# Designing a minibinder against a bacterial cytochrome c domain

A surface made largely of glycine, proline, methionine and leucine offers a binder few charges to pair with. The chemical problem is to cover its nonpolar side chains without leaving the nearby polar backbone buried and unpaired. The site considered here belongs to a bacterial cytochrome c domain-containing protein.

Target sequence: MKGKYWAVAACSLVTVALWSTVSWSGPESDPLKPRVPDAERGEARKMKSPLTVTPDVLAKGQELYEGKGTCANCHGQTGAGDGPGGMLLTPGPRNFTNCKFHKKRNDGELFWVIKNGSPGTGMPALVKGGILTEEEAWAIVAYERTFCKDTE

Starting binder: DDDEYDDARRRFRRRVRRGRRKWRRRNGGDDPDAADREFDRFMDENFDFFFERFYEEYLEYGYKPAF

Folding the sequences together gives this model.
């Protein structure tokens, strides 16, 4: 390597900085990434819960989240995406305590993911897979909203 | 195929080891060995469930080609 490459090395250092930036954007770097495929988002956003959110609906959603729906194994008891099963996944599970997520996603989008899963992730299709009914999935959606402690 | 199954199982075990380190980092706090024991118990109870899902992805995406 000639002495002329010292100037090129300076430019390479800038390039290295860009590579460092890229490495910090690993698979779990976007906590707000939409998980309904773009082609389905319009239809997903049209879906509306048939349930009125009452204490009974929330209690049912919690029961399903912690039990039959197995959501807590990956999403955690507190909805933070920190369940032990979630440690196996790339990308990691949705953090439902993130209130920006709740502001950006309507109920239909949350329901769509429970029904169909999230392609390219470890989130299964719980309704299509026969584990939950649609009404049960809607109750889980209602419960998931409670993990955001700020309504903002 | 036995070779595919064995390869998938080895790859899944590597993922479990990485997950165990993540779990310890998040939950170790005052007692990291307790966090390890909790994760190990969880995996003892749930290994087949997670491996079956991993293996379905392994087969669908053909984890040999290409890198």
């Amino acid at each position: 390597m000639k002495g002329k490459y010292w100037a090129v090395a300076a430019c390479s250092l800038v390039t290295v900085a860009l590579w460092s930036t890229v490495s910090w954007s690993g698979p779990e770097s976007d906590p707000l990434k939409p998980r309904v495929p773009d082609a389905e988002r319009g239809e997903a956003r049209k879906m509306k819960s048939p349930l009125t959110v009452t204490p009974d609906v929330l209690a049912k959603g919690q029961e399903l989240y912690e039990g039959k729906g197995t959501c807590a194994n990956c999403h955690g008891q507190t909805g933070a995406g920190d369940g032990p099963g979630g440690m196996l996944l790339t990308p990691g599970p949705r953090n439902f305590t993130n209130c920006k997520f709740h502001k950006k996603r309507n109920d239909g989008e949350l329901f769509w993911v429970i029904k169909n899963g999230s392609p390219g992730t470890g989130m299964p299709a719980l309704v299509k897979g026969g584990i939950l009914t649609e009404e049960e999935a809607w109750a889980i959606v209602a419960y998931e909203r409670t993990f955001c402690k700020d309504t903002e | 195929d036995d070779d595919e199954y064995d390869d998938a199982r080895r790859r899944f075990r590597r993922r479990v080891r990485r997950g165990r380190r993540k779990w310890r980092r998040r939950n170790g706090g005052d007692d990291p060995d307790a966090a390890d024991r909790e994760f190990d118990r969880f995996m003892d109870e749930n290994f087949d469930f997670f491996f079956e899902r991993f293996y379905e992805e392994y087969l669908e995406y053909g984890y040999k080609p290409a890198f």

Every structure and binding outcome below is a computational prediction, and none has been measured in an experiment.

The binder has 67 residues and two helices. At the start, helix 1 lies against target Pro84, Met87 and Leu88, while helix 2 meets the same patch and extends to target Asn73, Cys74, Gly85 and Pro124. Each candidate adds three mutations to the template, meaning the best design so far, and they are carried forward only if it improves on that template.

## Helix 2 and the tail

E4R/F39W/A66P is predicted to be tolerated, with binding about unchanged. On helix 2, binder Phe39 touches target Pro84 and Met87, and the larger tryptophan also reaches Leu88. Binder positions 4 and 66 make no lasting contact before or after. The extra reach brings no net gain in this combination, so the starting design remains the template.

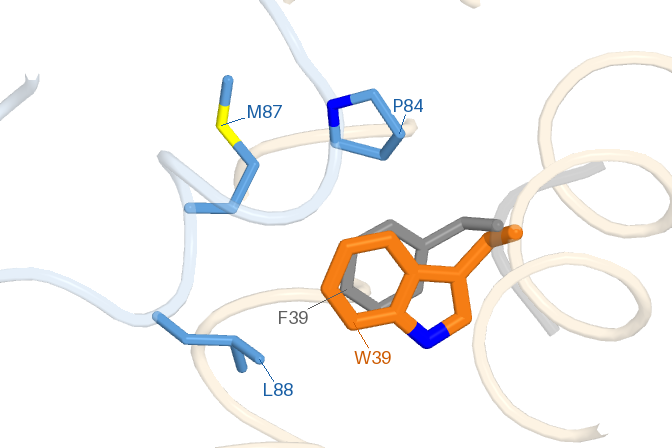
F39W beside target Pro84, Met87 and Leu88, with the old side chain in gray, the new one in orange and target residues in blue. In every panel, a dashed line is a polar contact in that particular model; only those that persist from model to model count as bonds in the text.

D33A/E57L/Y63P is predicted to bind more tightly and becomes the template. Binder Glu57, on helix 2, only grazes target Thr121, whereas leucine rests against Gly120 and Thr121. Binder Tyr61 also reaches target Gly120, and binder Arg53 trades target Pro124 for Gly122 and a hydrogen bond to the Thr121 backbone. A nonpolar side chain may settle on this loop more readily than a carboxylate, although the mutations at 33 and 63, both off the interface, could help indirectly.

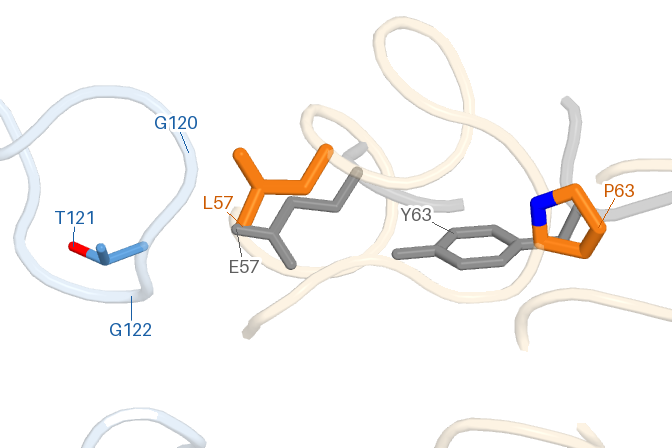
E57L and Y63P with target Gly120, Thr121 and Gly122.

## Around target Met87 and Leu88

R15I/K22R/F54Y is predicted to be advantageous, and all three mutations are kept. On helix 1, binder Arg22 retains the lysine's contact with target Met87, adds a hydrogen bond to its backbone and reaches target Trp24. Binder Ile15 meets target Leu88 as the arginine did, but without a charge. Binder position 54 stays off the target, and Phe39 loses target Met87. Either helix 1 mutation could account for the gain.

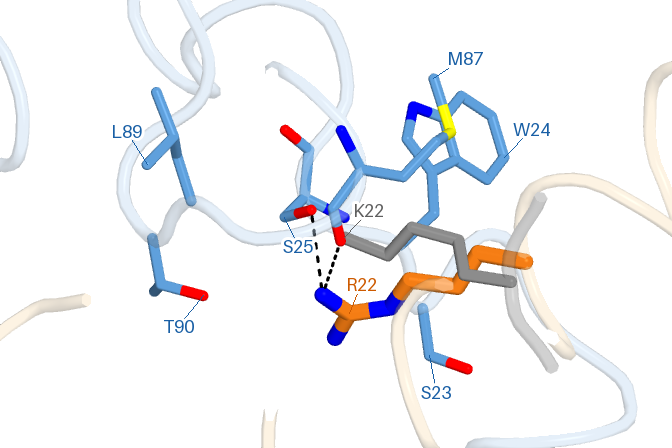
K22R among target Trp24, Met87, Leu89 and Thr90.

V16F/F50V/F67N is predicted to be severely damaging, and yields no reliable bound structure. In the template, binder Val16 and Phe50 both contact target Leu88, and Phe50 also covers target Cys74 and Gly85. The binder's terminal Phe67 by now lies on target Leu88, Leu89 and Gly122, with a backbone hydrogen bond to Thr90. Crowding one side of Leu88 while removing two rings around it is a plausible cause.

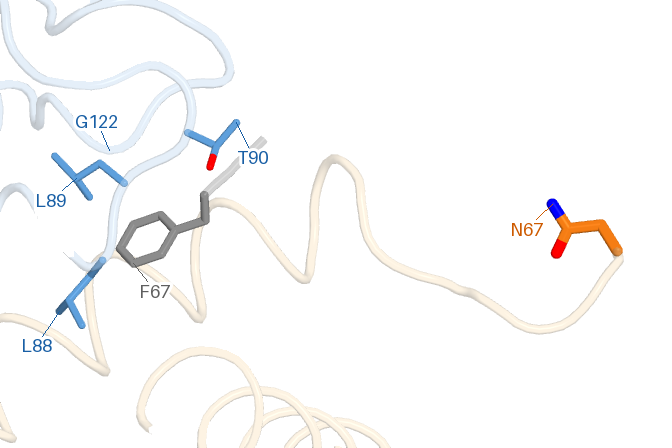
F67N, superimposed on the template's pose, with target Leu88, Leu89, Thr90 and Gly122.

V16I/G19V/R25F is predicted to bind much more weakly. On helix 1, Val19 presses on target Met87 and Leu88, which glycine only brushed, while Ile16 nearly loses Leu88 and position 25 stays clear. The binder shifts: its Arg53 and Tyr54 reach target Leu89, but its Phe39 leaves target Pro84, and the hydrogen bonds from its Arg22 and Phe67 disappear. The added bulk probably does not fit where the helix runs so close to the target.

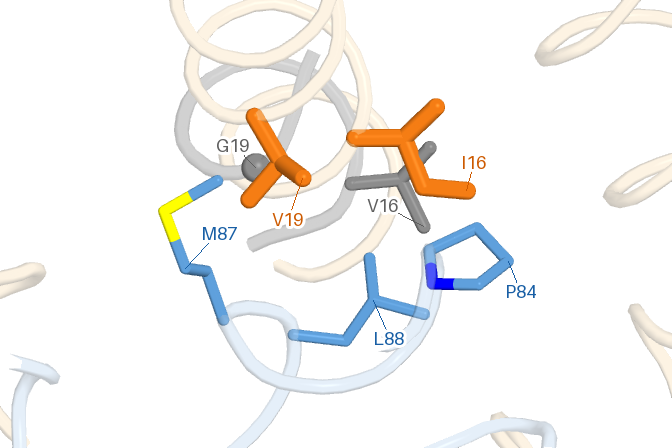
G19V and V16I facing target Pro84, Met87 and Leu88.

For R21L/R22Q/F39T, the prediction is far weaker binding. Binder Gln22 still touches target Trp24 but loses Met87 and its backbone hydrogen bond. Binder Thr39 meets target Met87 instead of Pro84, and position 21 remains out of contact. Binder Arg20 and Met43 gain target Met87 as Arg26 loses it, and the tail's bond to target Thr90 breaks. The shorter side chains appear unable to span this patch.

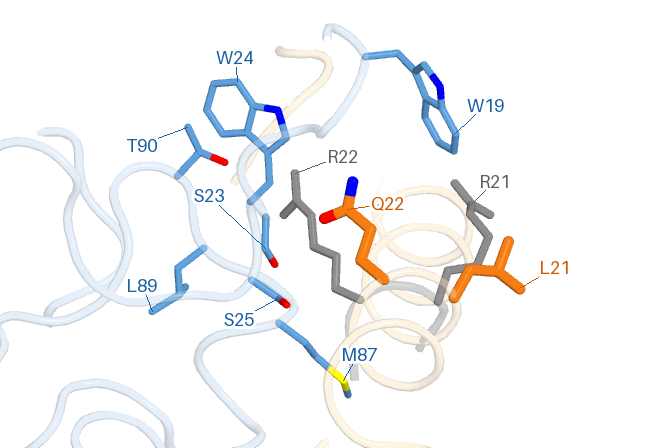
R22Q and R21L with target Trp24, Met87, Leu89 and Thr90.

D31S/F39W/A66P is predicted to bind more tightly and is the new template. Binder Trp39 covers target Pro84, Met87 and Leu88, where phenylalanine reached only Pro84. In the tail, Pro66 sits on target Gly120, whereas alanine skimmed Thr90. Binder Arg53 gains a hydrogen bond to the target Ser118 backbone, binder Leu57 loses target Thr121, and loop position 31 makes no contact.

F39W/A66P brought no predicted gain in the first candidate. The intervening mutations may have positioned the binder to use the pair, but the accompanying mutation also differs, so the cause is not isolated.

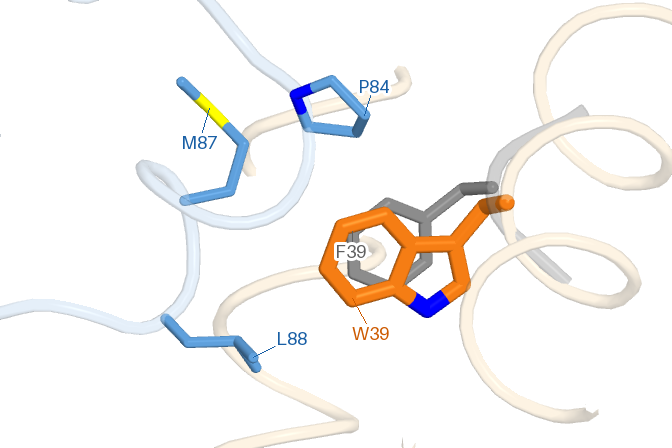
F39W against target Pro84, Met87 and Leu88.

I15R/D30L/E52D is predicted to be highly damaging. Restoring arginine at binder position 15 leaves only a glancing contact with target Leu88, and nearby binder Arg18 loses the hydrogen bond it makes to that residue's backbone in the template. Isoleucine seems the better partner for a leucine. Positions 30 and 52 touch the target in neither design, though aspartate at 52 could destabilize helix 2.

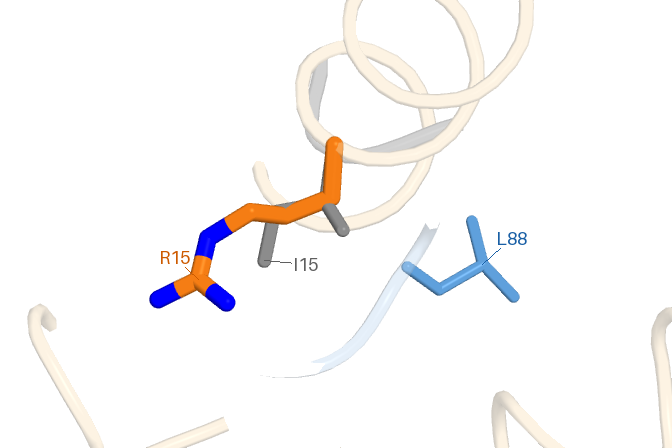
I15R next to target Leu88.

## The binder's aromatic side chains

W39F/F50Y/F67L is predicted to bind far more weakly. Binder Phe39 retains only target Pro84, Tyr50 loses target Gly85, and Leu67 makes just faint contacts, without the bond to target Thr90. Binder Val16 and Arg18 let go of target Leu88, and binder Asn46 loses a hydrogen bond to target Asn73. Thinner coverage of Leu88 is a likely cause, though no single mutation can be blamed.

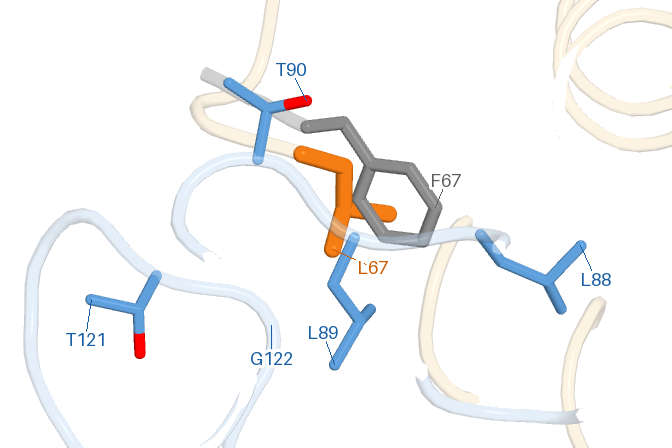
F67L with target Leu88, Leu89, Thr90, Thr121 and Gly122.

Much weaker binding is also predicted for W39F/F42H/F67D. Binder Phe42, on helix 2, spans target Asn73, Pro84 and Gly85, but histidine keeps only Pro84, as does binder Phe39. Asp67 leaves the target altogether, as might be expected of a carboxylate facing leucines. New contacts elsewhere, including binder Phe12 on target Leu88 and binder Phe49 on target Thr70, apparently do not compensate.

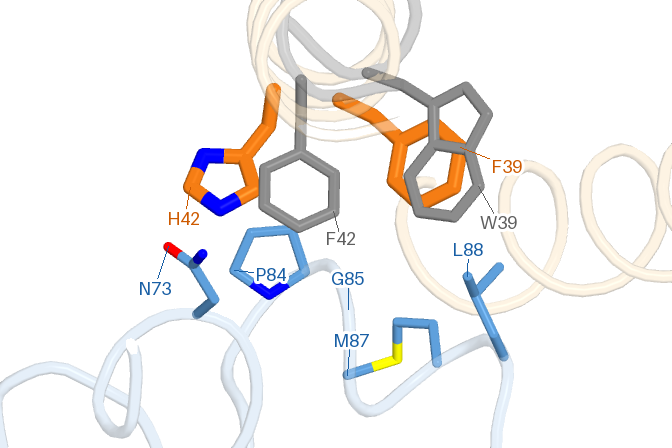
W39F and F42H with target Asn73, Pro84, Gly85, Met87 and Leu88.

## The target loop from Ser118 to Pro124

G19A/F42Y/R53Y is predicted to be strongly damaging. The template's Arg53 donates hydrogen bonds to the backbone of target Ser118, Thr121 and Met123. Tyrosine still lies on target Gly122 and Pro124 but bonds only to the Gly122 backbone. Binder Ala19 gains contact with target Met87 and Leu88, and binder Tyr42 bonds to target Asn73 and Gly85. The binder also shifts, taking its Val16 and Met43 off target Leu88, so the new contacts may come at the expense of the overall fit.

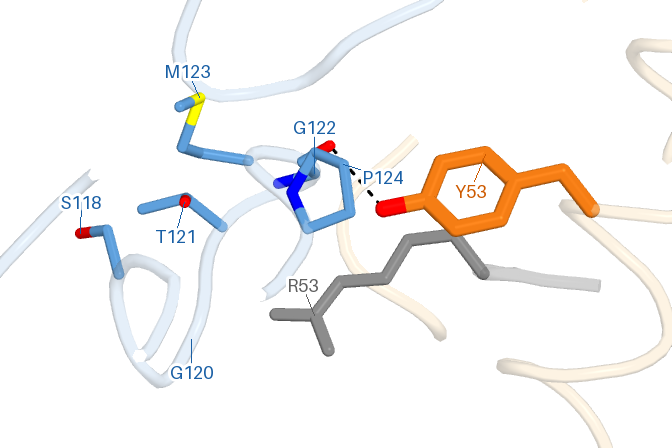
R53Y beside target Ser118 and Gly120 through Pro124.

R22A/R53Y/L57S is likewise predicted to bind much more weakly. Binder Tyr53 repeats the same exchange of hydrogen bonds, Ala22 scarcely reaches target Met87 and no longer bonds to it, and Ser57 loses the leucine's contact with target Gly120. The bonds from binder Arg18 and Phe67 also go. Both Tyr53 candidates suggest that a hydroxyl cannot replace a guanidinium group serving several carbonyls, though neither tests this alone.

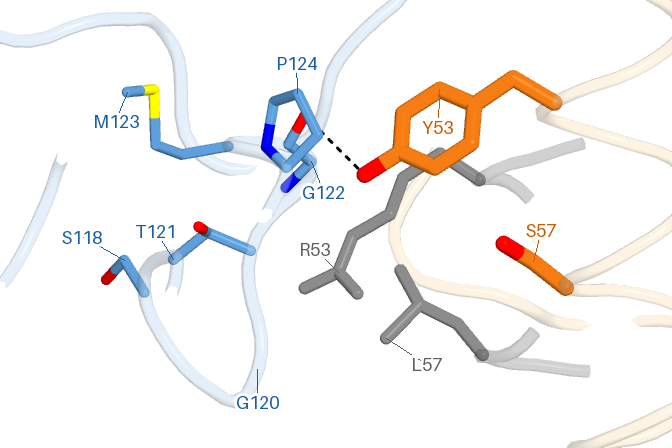
R53Y and L57S with target Ser118 and Gly120 through Pro124.

## The rim and center of the interface

R22F/R26M/F49W is predicted to be very damaging, and the binder cannot be placed with confidence. In the template, binder Arg22 and Arg26 lie against target Met87, and Phe49, on helix 2, against target Pro124. Phenylalanine cannot donate the side-chain hydrogen bond that Arg22 makes, and tryptophan may be too large at 49, but there are no dependable new contacts to check either idea.

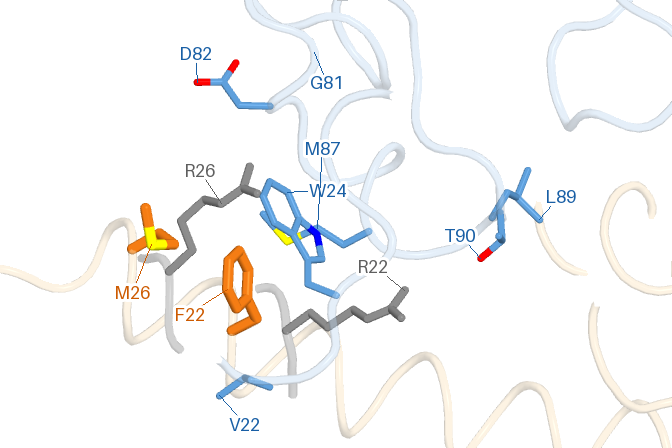
R22F and R26M with target Trp24, Asp82, Met87 and Leu89.

With W23I/F42Q/P66Q, predicted binding is far weaker, and again no trustworthy pose emerges. Each mutation removes a binder ring from the interface: Trp23 of helix 1 from target Pro84 and Met87, Phe42 from target Asn73, Pro84 and Gly85, and Pro66 from target Gly120. Aromatic faces generally pair well with proline, so uncovering Pro84 may be part of the cost.

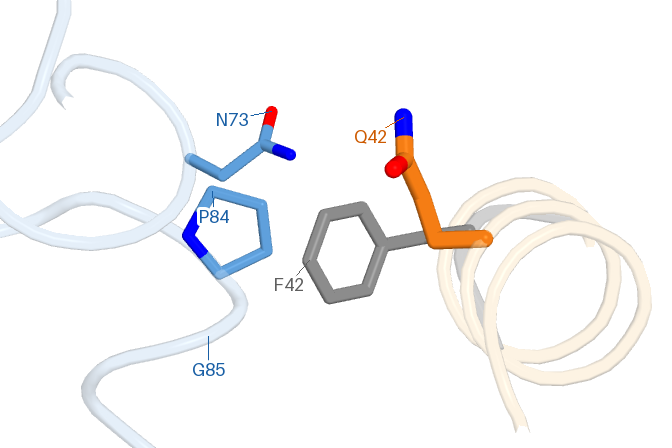
F42Q, overlaid on the template's pose, with target Asn73, Pro84 and Gly85.

F12W/F42L/R53D is predicted to bind much more weakly, leaving the complex uncertain. Binder Phe12, on helix 1, only brushes target Leu88 in the template, while Phe42 and Arg53 are closely engaged. Leucine lacks the flat face that covers target Pro84 and Gly85. Aspartate would bring a negative charge toward the loop carbonyls that accept arginine's hydrogen bonds, a likely mismatch.

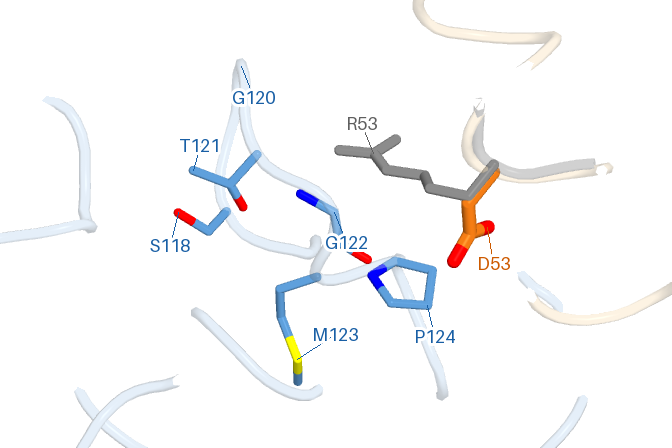
R53D, placed on the template's pose, with target Ser118 and Gly120 through Pro124.

## Between target Leu88 and the Gly120 loop

R18V/Y61K/F67L is predicted to be severely damaging. None of the new residues keeps a stable contact: binder Val18 loses the bond to the target Leu88 backbone, Lys61 leaves target Gly120, and Leu67 leaves target Leu88, Leu89, Thr90 and Gly122. The binder moves, and its Pro66 and Arg53 lose target Gly120 and Ser118, respectively. As with the earlier Leu67 candidate, this suggests that nonpolar character alone does not hold the tail in place.

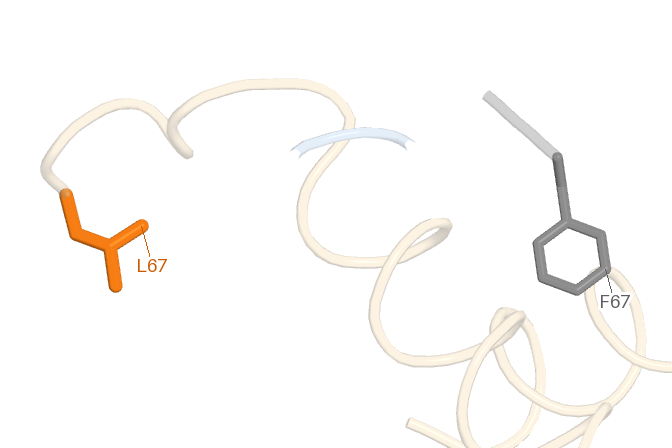
F67L, with the template binder superimposed on the candidate's pose and no target residue drawn.

W39V/F49Y/R53L is predicted to bind far more weakly, with no reliable placement on the target. Valine at binder position 39 is probably too short to bridge target Pro84, Met87 and Leu88 as tryptophan does. Binder Leu53 has no side-chain donor for the target loop's backbone, and Tyr49 adds a hydroxyl to the ring that met target Pro124. Their separate effects are unknown.

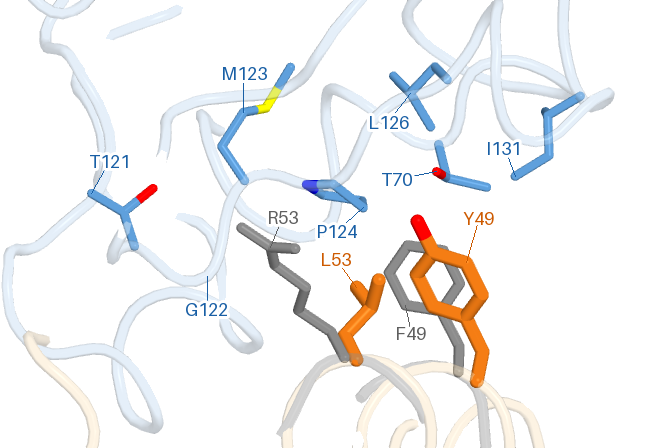
R53L and F49Y, overlaid on the template's pose, with target Thr70, Thr121 through Pro124, and Ile131.

## The whole interface

The best design is the template formed by D33A/E57L/Y63P, then R15I/K22R/F54Y, then D31S/F39W/A66P. It is predicted to bind far more tightly than the starting binder, and its interface is modelled with confidence.

Final binder: DDDEYDDARRRFRRIVRRGRRRWRRRNGGDSPAAADREWDRFMDENFDFFFERYYELYLEYGPKPPF

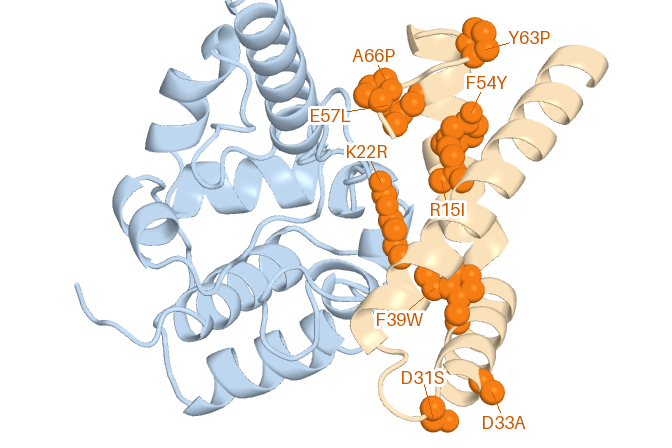
The final complex, with the target in pale blue, the binder in pale orange and side chains that differ from the start as orange spheres.

Because the mutations come in groups, preferences at single positions are inferences. The predictions favor a broad nonpolar enclosure of target Pro84, Met87 and Leu88, built from aromatic binder residues Trp23, Trp39, Phe42 and Phe50 and aliphatic Ile15, Val16 and Met43. They favor phenylalanine at binder position 67, bridging target Leu88, Leu89 and Gly122 while its backbone bonds to Thr90, and binder Leu57, Tyr61 and Pro66 over target Gly120.

For the target's exposed backbone, the predictions favor arginine: at binder position 18 for target Leu88, at 22 for target Met87, and at 53 for target Ser118, Thr121 and Met123. Binder Asn46 supplies a polar partner for target Asn73. They disfavor combinations that replace those arginines, make the central aromatic residues smaller or more polar, or add bulk at binder Val16 and Gly19, where helix 1 appears to have little room to spare.